# Fitting an antibody to a site on CYB_0055

The site on CYB_0055, a putative bacterial regulatory protein, poses a mixed chemical problem. Aromatic rings, glycines with accessible backbone and positively charged arginines share one surface, and a binder must compensate for the water it displaces from their polar groups.

Target sequence: MDTRLINIGFGNIVAAGRVVAIVSPESAPIKRIISDARERGQLIDATYGRRTRAVIITDSGHVILSAIQPETVANRFLTAKPGLSEETE

Starting antibody Fv: VH: EVQLVQSGAEVKKPGASVKVSCKASGYTFPKFAYHWVRQAPGQGLEWIGYIVPKNGYTTYRRKFQGRVTMTADTSTSTVYMELSSLRSEDTAVYYCARLESIEETGTYKTYWGQGTLVTVSS VL: DVQVTQSPSSLSASVGDRVTITCRSSQSLLDSYRDYQLSWYLHKPGKAPQLLIYEVSNRASGVPDRFSGSGSGTDFTLTISSLQPEDFATYYCQQESNSTSTFGQGTKVEIK

A model of the two together, with the target as the first chain:
Amino acid sequence: MDTRLINIGFGNIVAAGRVVAIVSPESAPIKRIISDARERGQLIDATYGRRTRAVIITDSGHVILSAIQPETVANRFLTAKPGLSEETE
Amino acid sequence: EVQLVQSGAEVKKPGASVKVSCKASGYTFPKFAYHWVRQAPGQGLEWIGYIVPKNGYTTYRRKFQGRVTMTADTSTSTVYMELSSLRSEDTAVYYCARLESIEETGTYKTYWGQGTLVTVSS
Amino acid sequence: DVQVTQSPSSLSASVGDRVTITCRSSQSLLDSYRDYQLSWYLHKPGKAPQLLIYEVSNRASGVPDRFSGSGSGTDFTLTISSLQPEDFATYYCQQESNSTSTFGQGTKVEIK
């Protein structure tokens, strides 16, 4: 089982094994996914006022907004080990 | 409209502490990160850190670690920055700021408080 | 902490001049694992800082097109193609990640 934890900013962590997709927020279909998740109470905004750059879709139907680019989140998936991976200064 | 209103100017002696407040307008206060930035006379801008009121997460620039504490009071929509063991080089204008991106409108803008002058002198 | 250093510390210019300000980072900002970003601000005495450029090259809302940003890795530039009277100010680059931030020391642009 995938036990990796991925830091998505501002002290927020996502379980890598529960992520279905990491997408850009630019297209109309993805914006609709965001608004639908908001309406049903399953939107998690982890941007804290920074521009949304990644939309993380989970297997529970929760949608997570991150200010970290999709490519950066994907790279963290590729390099993460079991437990927490922290961004260093 | 988002507004950040800071507490008034302070005069302190070396070794004392100062606590600056920043009151935010808006229903979504705890969801945003609130940054603190200072500018000493004749110097540039210096980032201190931020707090996220919703989860209490804080991050401080290494130089300030151990001397700065940021807190929030959600009941009053106010964030605080406390700086201890004050020195004369801590004399500066202290700003609070909130960054915001509005992707649906294509707008990217920041919100800043008016600044709080803290003077440290013997 | 990642440090950013601006050059020059000050410059004198006339209206209509092309002005270039550089910002050098102590670490490469190409590390995709850390998601570094670089911004430029304008600051005038008695006013709050004003965001000009975010994410290296994107102009913030309401910023005139004479302002442009470029760069990659460790070296970044802000260019003002034709300096206007309102552009005499101090300019700062800012490095940020999702955990920390630093400002450059500033570049004061003065009227000649």

Antibody residues carry H: or L: for the heavy or light chain, and target residues have no prefix. Numbering is sequential along each chain. All structures and binding effects here are model predictions, and experiments might show otherwise. Each round alters the working design, the best variant so far, which changes only when predicted binding improves.

## Round 1: H:Y57→K and L:S97→T

Together, H:Y57→K and L:S97→T are predicted to weaken binding. The tyrosine lies against F10 and G11, while L:S97 has no steady target partner. Losing the ring contact is a plausible cause, but the variant cannot be placed reliably.

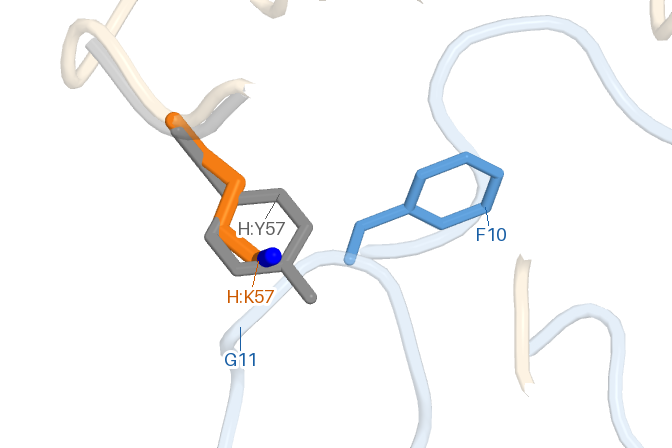
H:Y57→K is overlaid on the earlier pose near F10 and G11, with the old side chain gray, the new one orange and target residues blue. The close-ups each come from a single predicted structure, whose polar contacts are dashed; the text counts only contacts that most of the models share.

## Round 2: H:Y57→T and L:S32→T

Pairing H:Y57→T with L:S32→T is also predicted to weaken binding. It removes the same ring and alters a serine that hydrogen-bonds to T72 and N75. The new arrangement is uncertain, and either substitution could be responsible.

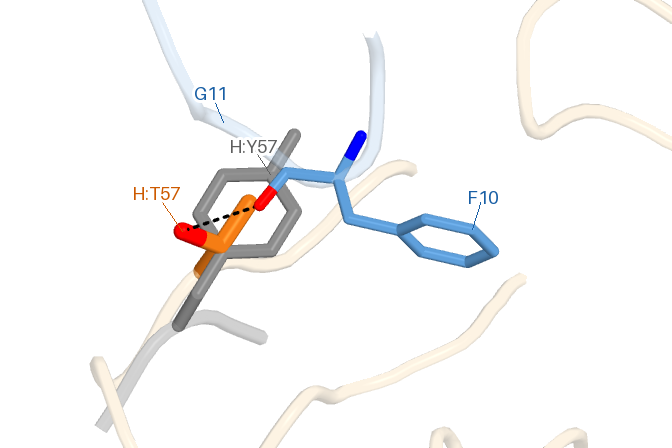
H:Y57→T is shown beside F10 and G11.

## Round 3: H:E100→R and L:N98→E

H:E100→R and L:N98→E are predicted to strengthen binding, and both enter the working design. In CDR-L3, the glutamate keeps the asparagine's contacts with G9 and I68 and adds a salt bridge to R76. That may outweigh placing H:R100 near the like charge of R50. Meanwhile, the backbone hydrogen bond to G49 passes from H:S101 to H:I102, and H:A33 loses contact with F10.

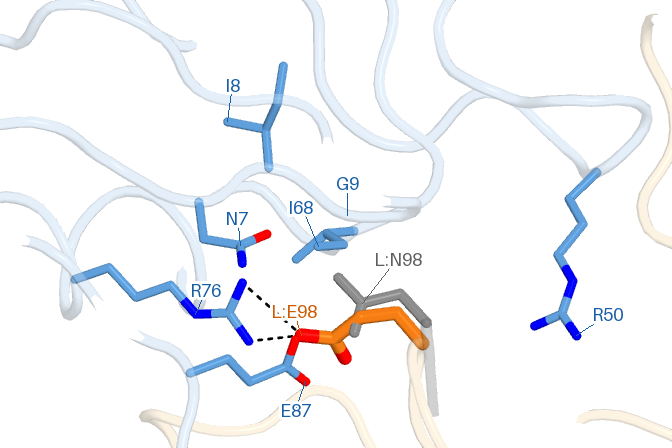
L:N98→E appears among target residues including G9, I68 and R76.

## Round 4: H:G106→R and L:Q37→H

The combination of H:G106→R and L:Q37→H is predicted to weaken binding greatly. The glycine has no steady target contact and the glutamine only grazes R53, so the old contacts do not explain this, and the new ones are uncertain. An extra arginine may disturb CDR-H3 or repel this basic site.

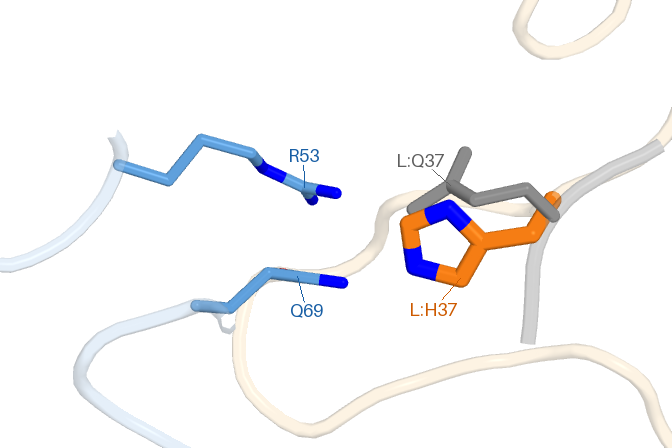
L:Q37→H is overlaid on the earlier pose near R53 and Q69.

## Round 5: H:F32→S and H:Y57→W

With H:F32→S and H:Y57→W, predicted binding weakens sharply. One removes the ring resting on G49, and the other enlarges the ring beside F10 and G11. Lost contact or crowding could contribute, but no dependable structure distinguishes them.

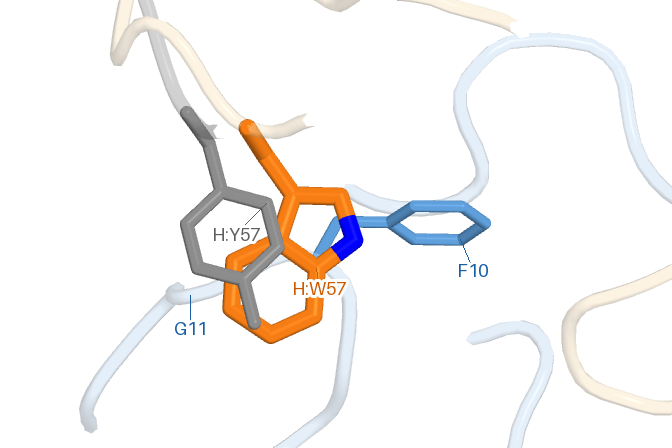
H:Y57→W is shown with F10 and G11.

## Round 6: H:S101→W

H:S101→W alone is predicted to strengthen binding greatly and is carried forward. Where the serine only brushes G49, the tryptophan takes over the backbone hydrogen bond from H:I102 and lies against R51. H:A33 regains F10 and bonds to the Y48 backbone, and H:R100 no longer sits close to R50. A broad ring suits arginine's long chain and flat charged end, and probably helps seat the loop.

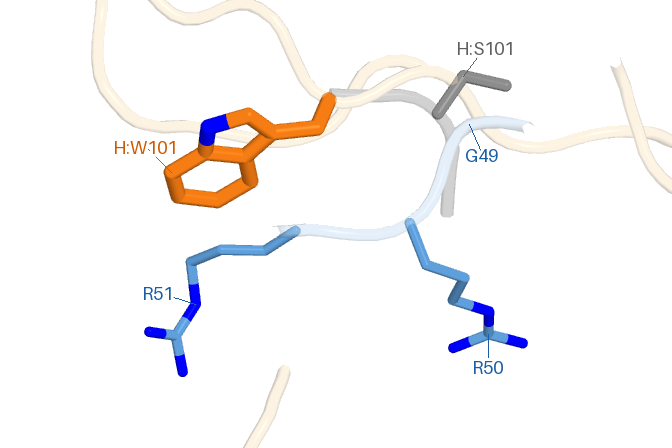
H:S101→W is shown near G49, R50 and R51, with the old binder overlaid on the new pose.

## Round 7: H:F32→Y and L:D35→G

H:F32→Y with L:D35→G is predicted to weaken binding severely. The tyrosine preserves the contact with G49. The glycine, however, gives up the aspartate's contact with I68 and hydrogen bonds to R53 and T72, while L:E98 loses I68 and its bridge to R76. This suggests that L:D35 helps position the light chain, though its effect is not isolated.

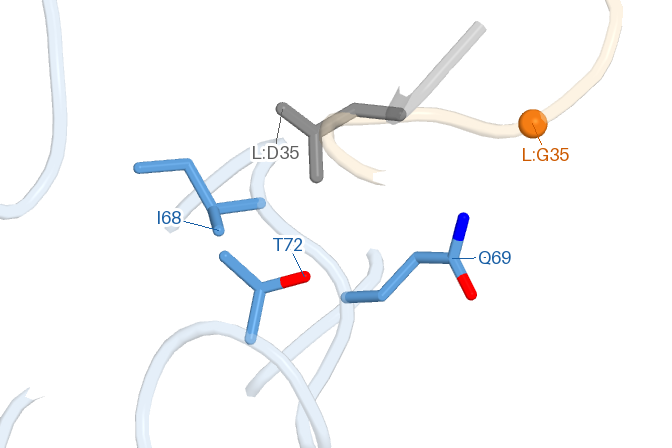
L:D35→G appears beside I68, Q69 and T72.

## Round 8: H:R100→N and H:W101→D

Predicted binding weakens greatly with H:R100→N and H:W101→D. The arginine hardly engages the target, so replacing the ring against R51 is the likelier cause, although the variant has no reliable placement. A negative charge near arginines is apparently not enough.

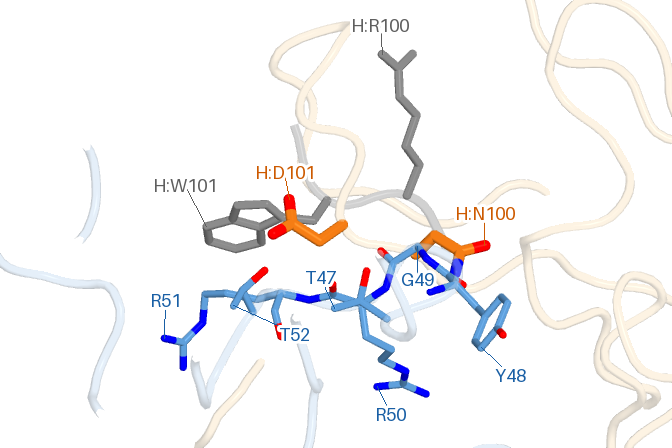
H:R100→N and H:W101→D are overlaid on the earlier pose beside T47 through T52.

## Round 9: L:S32→N and L:Y36→L

L:S32→N and L:Y36→L leave predicted binding about the same and are not kept. The asparagine retains the backbone hydrogen bond to T72 and adds contact with N75, while the leucine loses the tyrosine's contact with R50. These changes may be minor or may cancel.

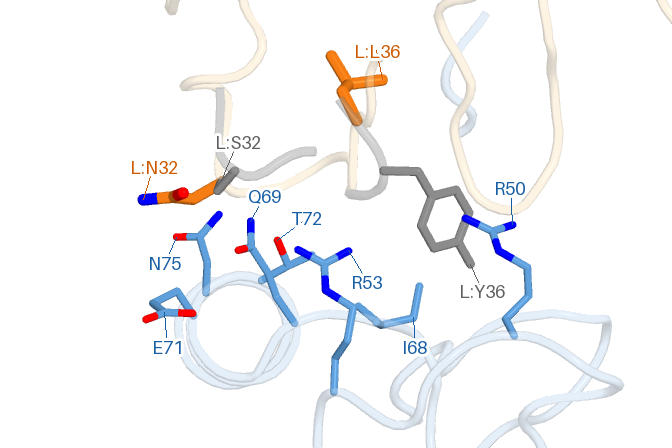
L:S32→N and L:Y36→L appear with target residues including R50, T72 and N75.

## Round 10: H:V52→K and H:W101→Q

Combining H:V52→K and H:W101→Q is predicted to weaken binding sharply. The valine nestles against F10 and Y48, where a charged lysine would probably fit poorly, and glutamine offers R51 no ring. Without a trustworthy structure, both explanations remain tentative.

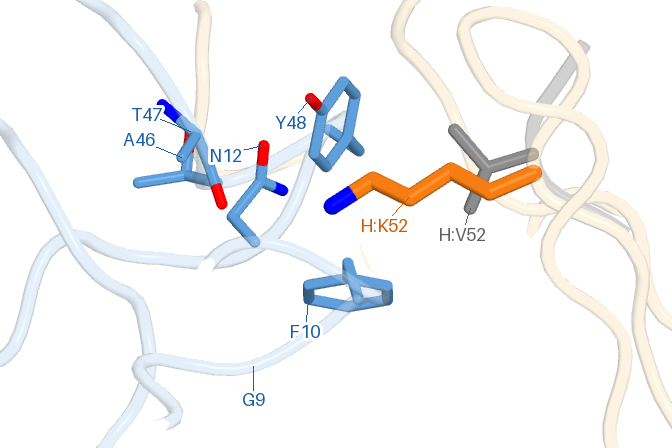
H:V52→K is overlaid on the earlier pose near F10 and Y48.

## Round 11: H:R100→E and H:W101→F

H:R100→E with H:W101→F makes little difference to predicted binding. Phenylalanine keeps both the G49 backbone bond and the R51 contact, while H:100 stays peripheral despite its reversed charge. A smaller ring seems sufficient, but the working design stands.

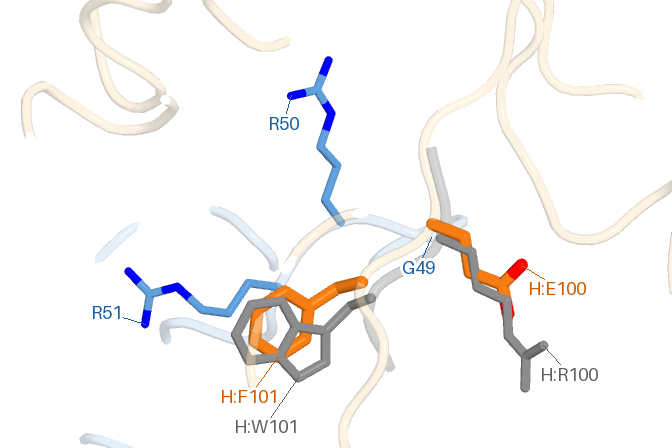
H:R100→E and H:W101→F are shown with G49, R50 and R51.

## Round 12: H:P30→T and L:Q37→E

H:P30→T and L:Q37→E are predicted to strengthen binding, and both are kept. The glutamate forms a salt bridge with R53, where the glutamine has no steady partner. The threonine, like the proline, only skims Y48, but neighbouring H:K31 gains a backbone hydrogen bond to G49. L:D35 also gains a bond to Q69, while L:S32 loses its bond to T72. Charge pairing and a freer CDR-H1 backbone may both help.

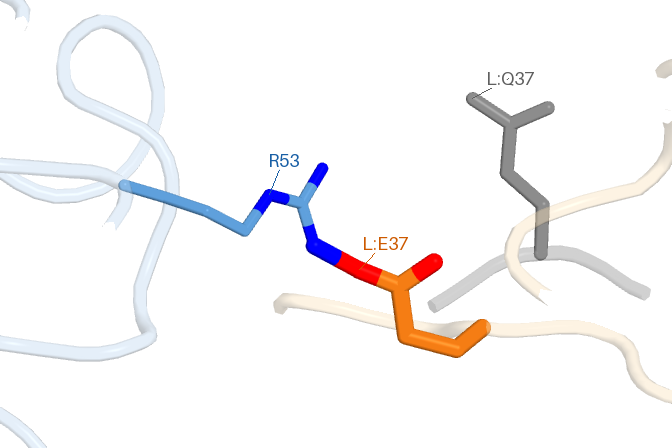
L:Q37→E is shown beside R53.

## Round 13: H:R100→N and H:W101→Y

Predicted binding holds steady with H:R100→N and H:W101→Y. Tyrosine reproduces the tryptophan's contacts with G49 and R51, though the H:K31 bond disappears. Since H:N100 is tolerated here, the aspartate becomes the stronger suspect in round 8.

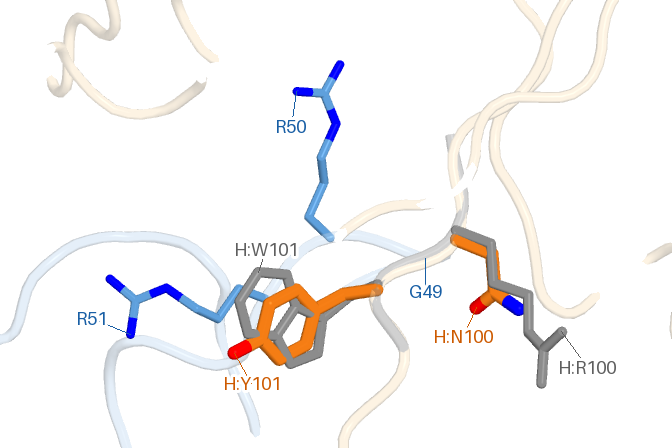
H:R100→N and H:W101→Y appear beside G49, R50 and R51.

## Round 14: L:S32→R

L:S32→R leaves predicted binding essentially unchanged. The serine now only brushes T72 and N75, whereas the arginine rests on N75 and hydrogen-bonds to it through its backbone. These added contacts bring no evident benefit.

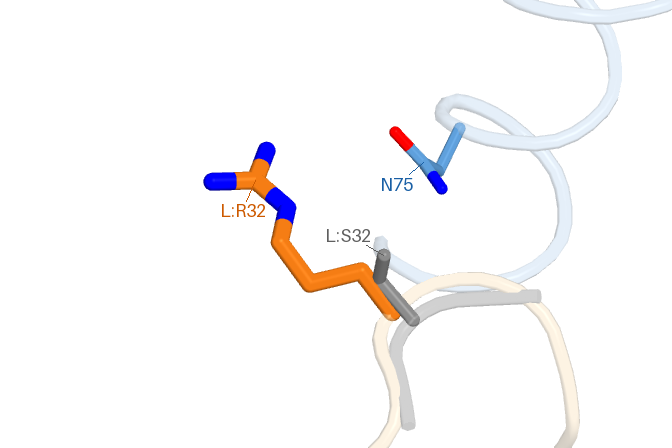
L:S32→R is shown with N75.

## Round 15: H:K54→S

H:K54→S has little effect on predicted binding. The shorter side chain loses most of the contact with Y48, and the bond between H:K31 and G49 also goes. Neither interaction appears essential.

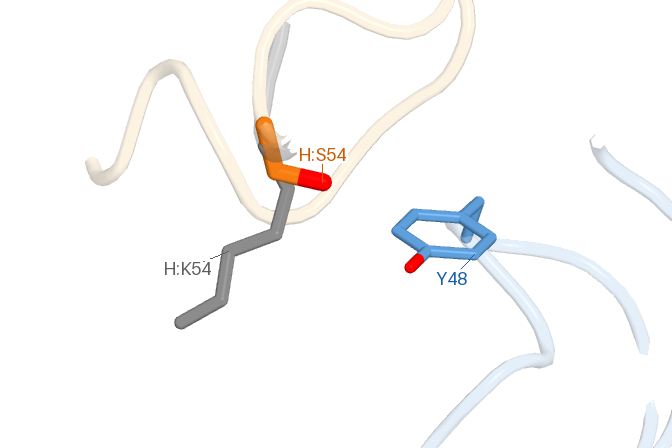
H:K54→S is shown beside Y48.

## Round 16: H:N55→T and H:Y57→I

The CDR-H2 pair H:N55→T and H:Y57→I is predicted to weaken binding. Threonine loses the asparagine's hydrogen bond to the F10 backbone, and the H:K31 bond is lost too. Isoleucine still meets F10 and G11, but its branched shape may fit less well than a flat ring. Either substitution could carry the cost.

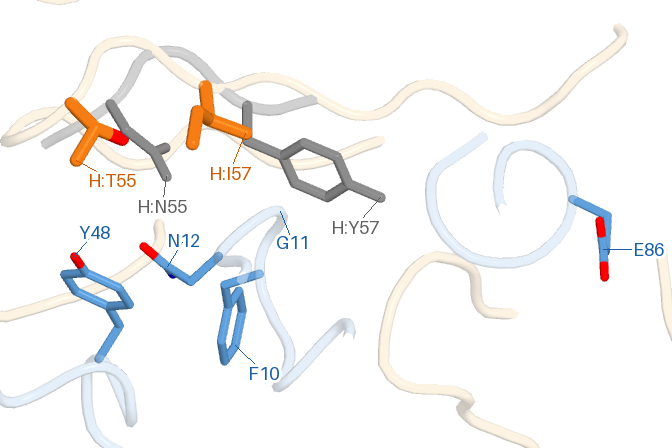
H:N55→T and H:Y57→I appear with target residues including F10, G11 and Y48.

## Round 17: H:W101→Y

On its own, H:W101→Y leaves predicted binding about level. The residue keeps its G49 backbone bond and R51 contact, while H:K31 again loses its bond. This supports a general preference for an aromatic ring here.

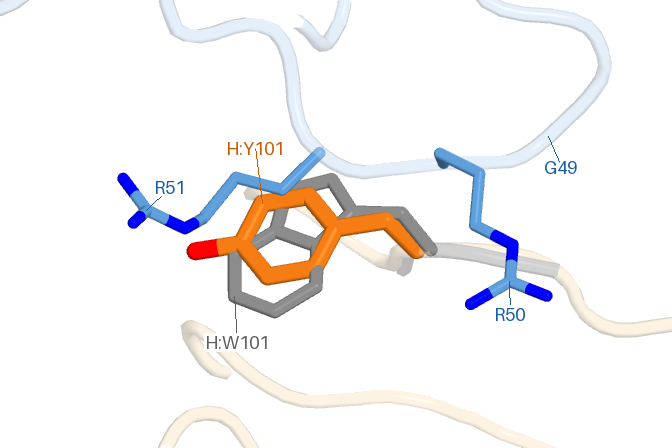
H:W101→Y is shown with G49, R50 and R51.

## Round 18: H:Y57→H and H:L99→T

H:Y57→H and H:L99→T produce no clear change in predicted binding. Histidine maintains the contacts with F10 and G11, consistent with a modest flat ring suiting this surface. Leucine and threonine at H:99 both make only glancing contact.

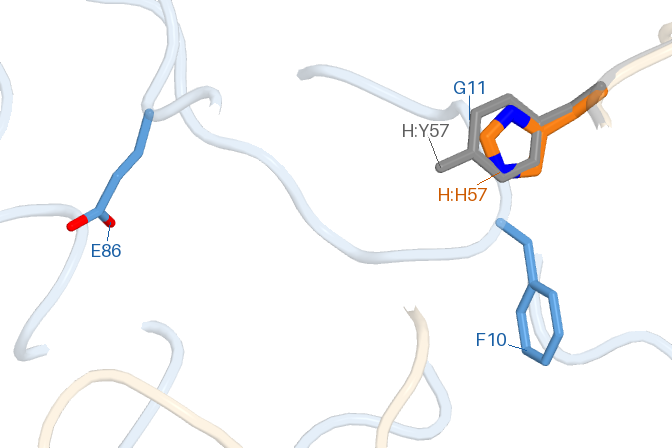
H:Y57→H appears with F10, G11 and E86.

## What the target wants from a binder

The best design is the working design from round 12, carrying H:P30→T, H:E100→R, H:S101→W, L:Q37→E and L:N98→E. It is predicted to bind far more strongly than the start.

Final sequence: VH: EVQLVQSGAEVKKPGASVKVSCKASGYTFTKFAYHWVRQAPGQGLEWIGYIVPKNGYTTYRRKFQGRVTMTADTSTSTVYMELSSLRSEDTAVYYCARLRWIEETGTYKTYWGQGTLVTVSS VL: DVQVTQSPSSLSASVGDRVTITCRSSQSLLDSYRDYELSWYLHKPGKAPQLLIYEVSNRASGVPDRFSGSGSGTDFTLTISSLQPEDFATYYCQQESESTSTFGQGTKVEIK

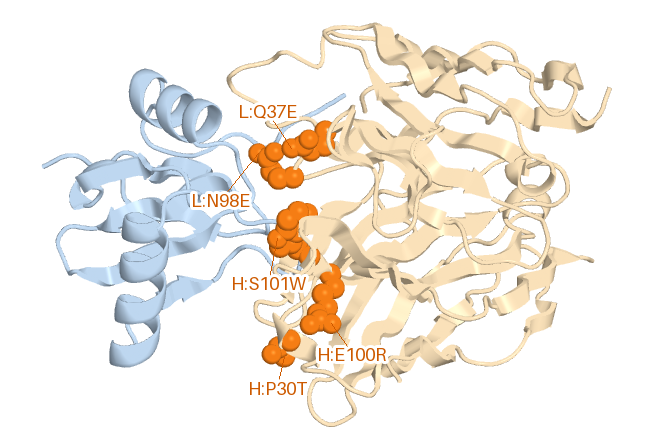
The final complex shows the target in pale blue and the binder in pale orange, with side chains that differ from the start as orange spheres.

The predictions most clearly favor an aromatic residue at H:101, lying against R51 while its backbone bonds to G49. Tryptophan, tyrosine and phenylalanine all serve. Around F10, G11, Y48 and G49, they favor keeping a ring at H:32, a small hydrophobic residue at H:52, a hydrogen-bonding asparagine at H:55, and tyrosine or histidine at H:57, although this evidence comes from paired substitutions.

On the light chain, again from paired substitutions, they favor acidic side chains within reach of arginines: L:D35 and L:E37 at R53, and L:E98 at R76. The unvaried L:E55 and L:E96 pair with R51 and R50. H:54, H:100 and L:32 appear more tolerant of change.

The predictions argue against trading the H:101 ring for a small polar or acidic side chain. They also disfavor variants with lysine beside F10, glycine at L:35, or H:R106 together with L:H37.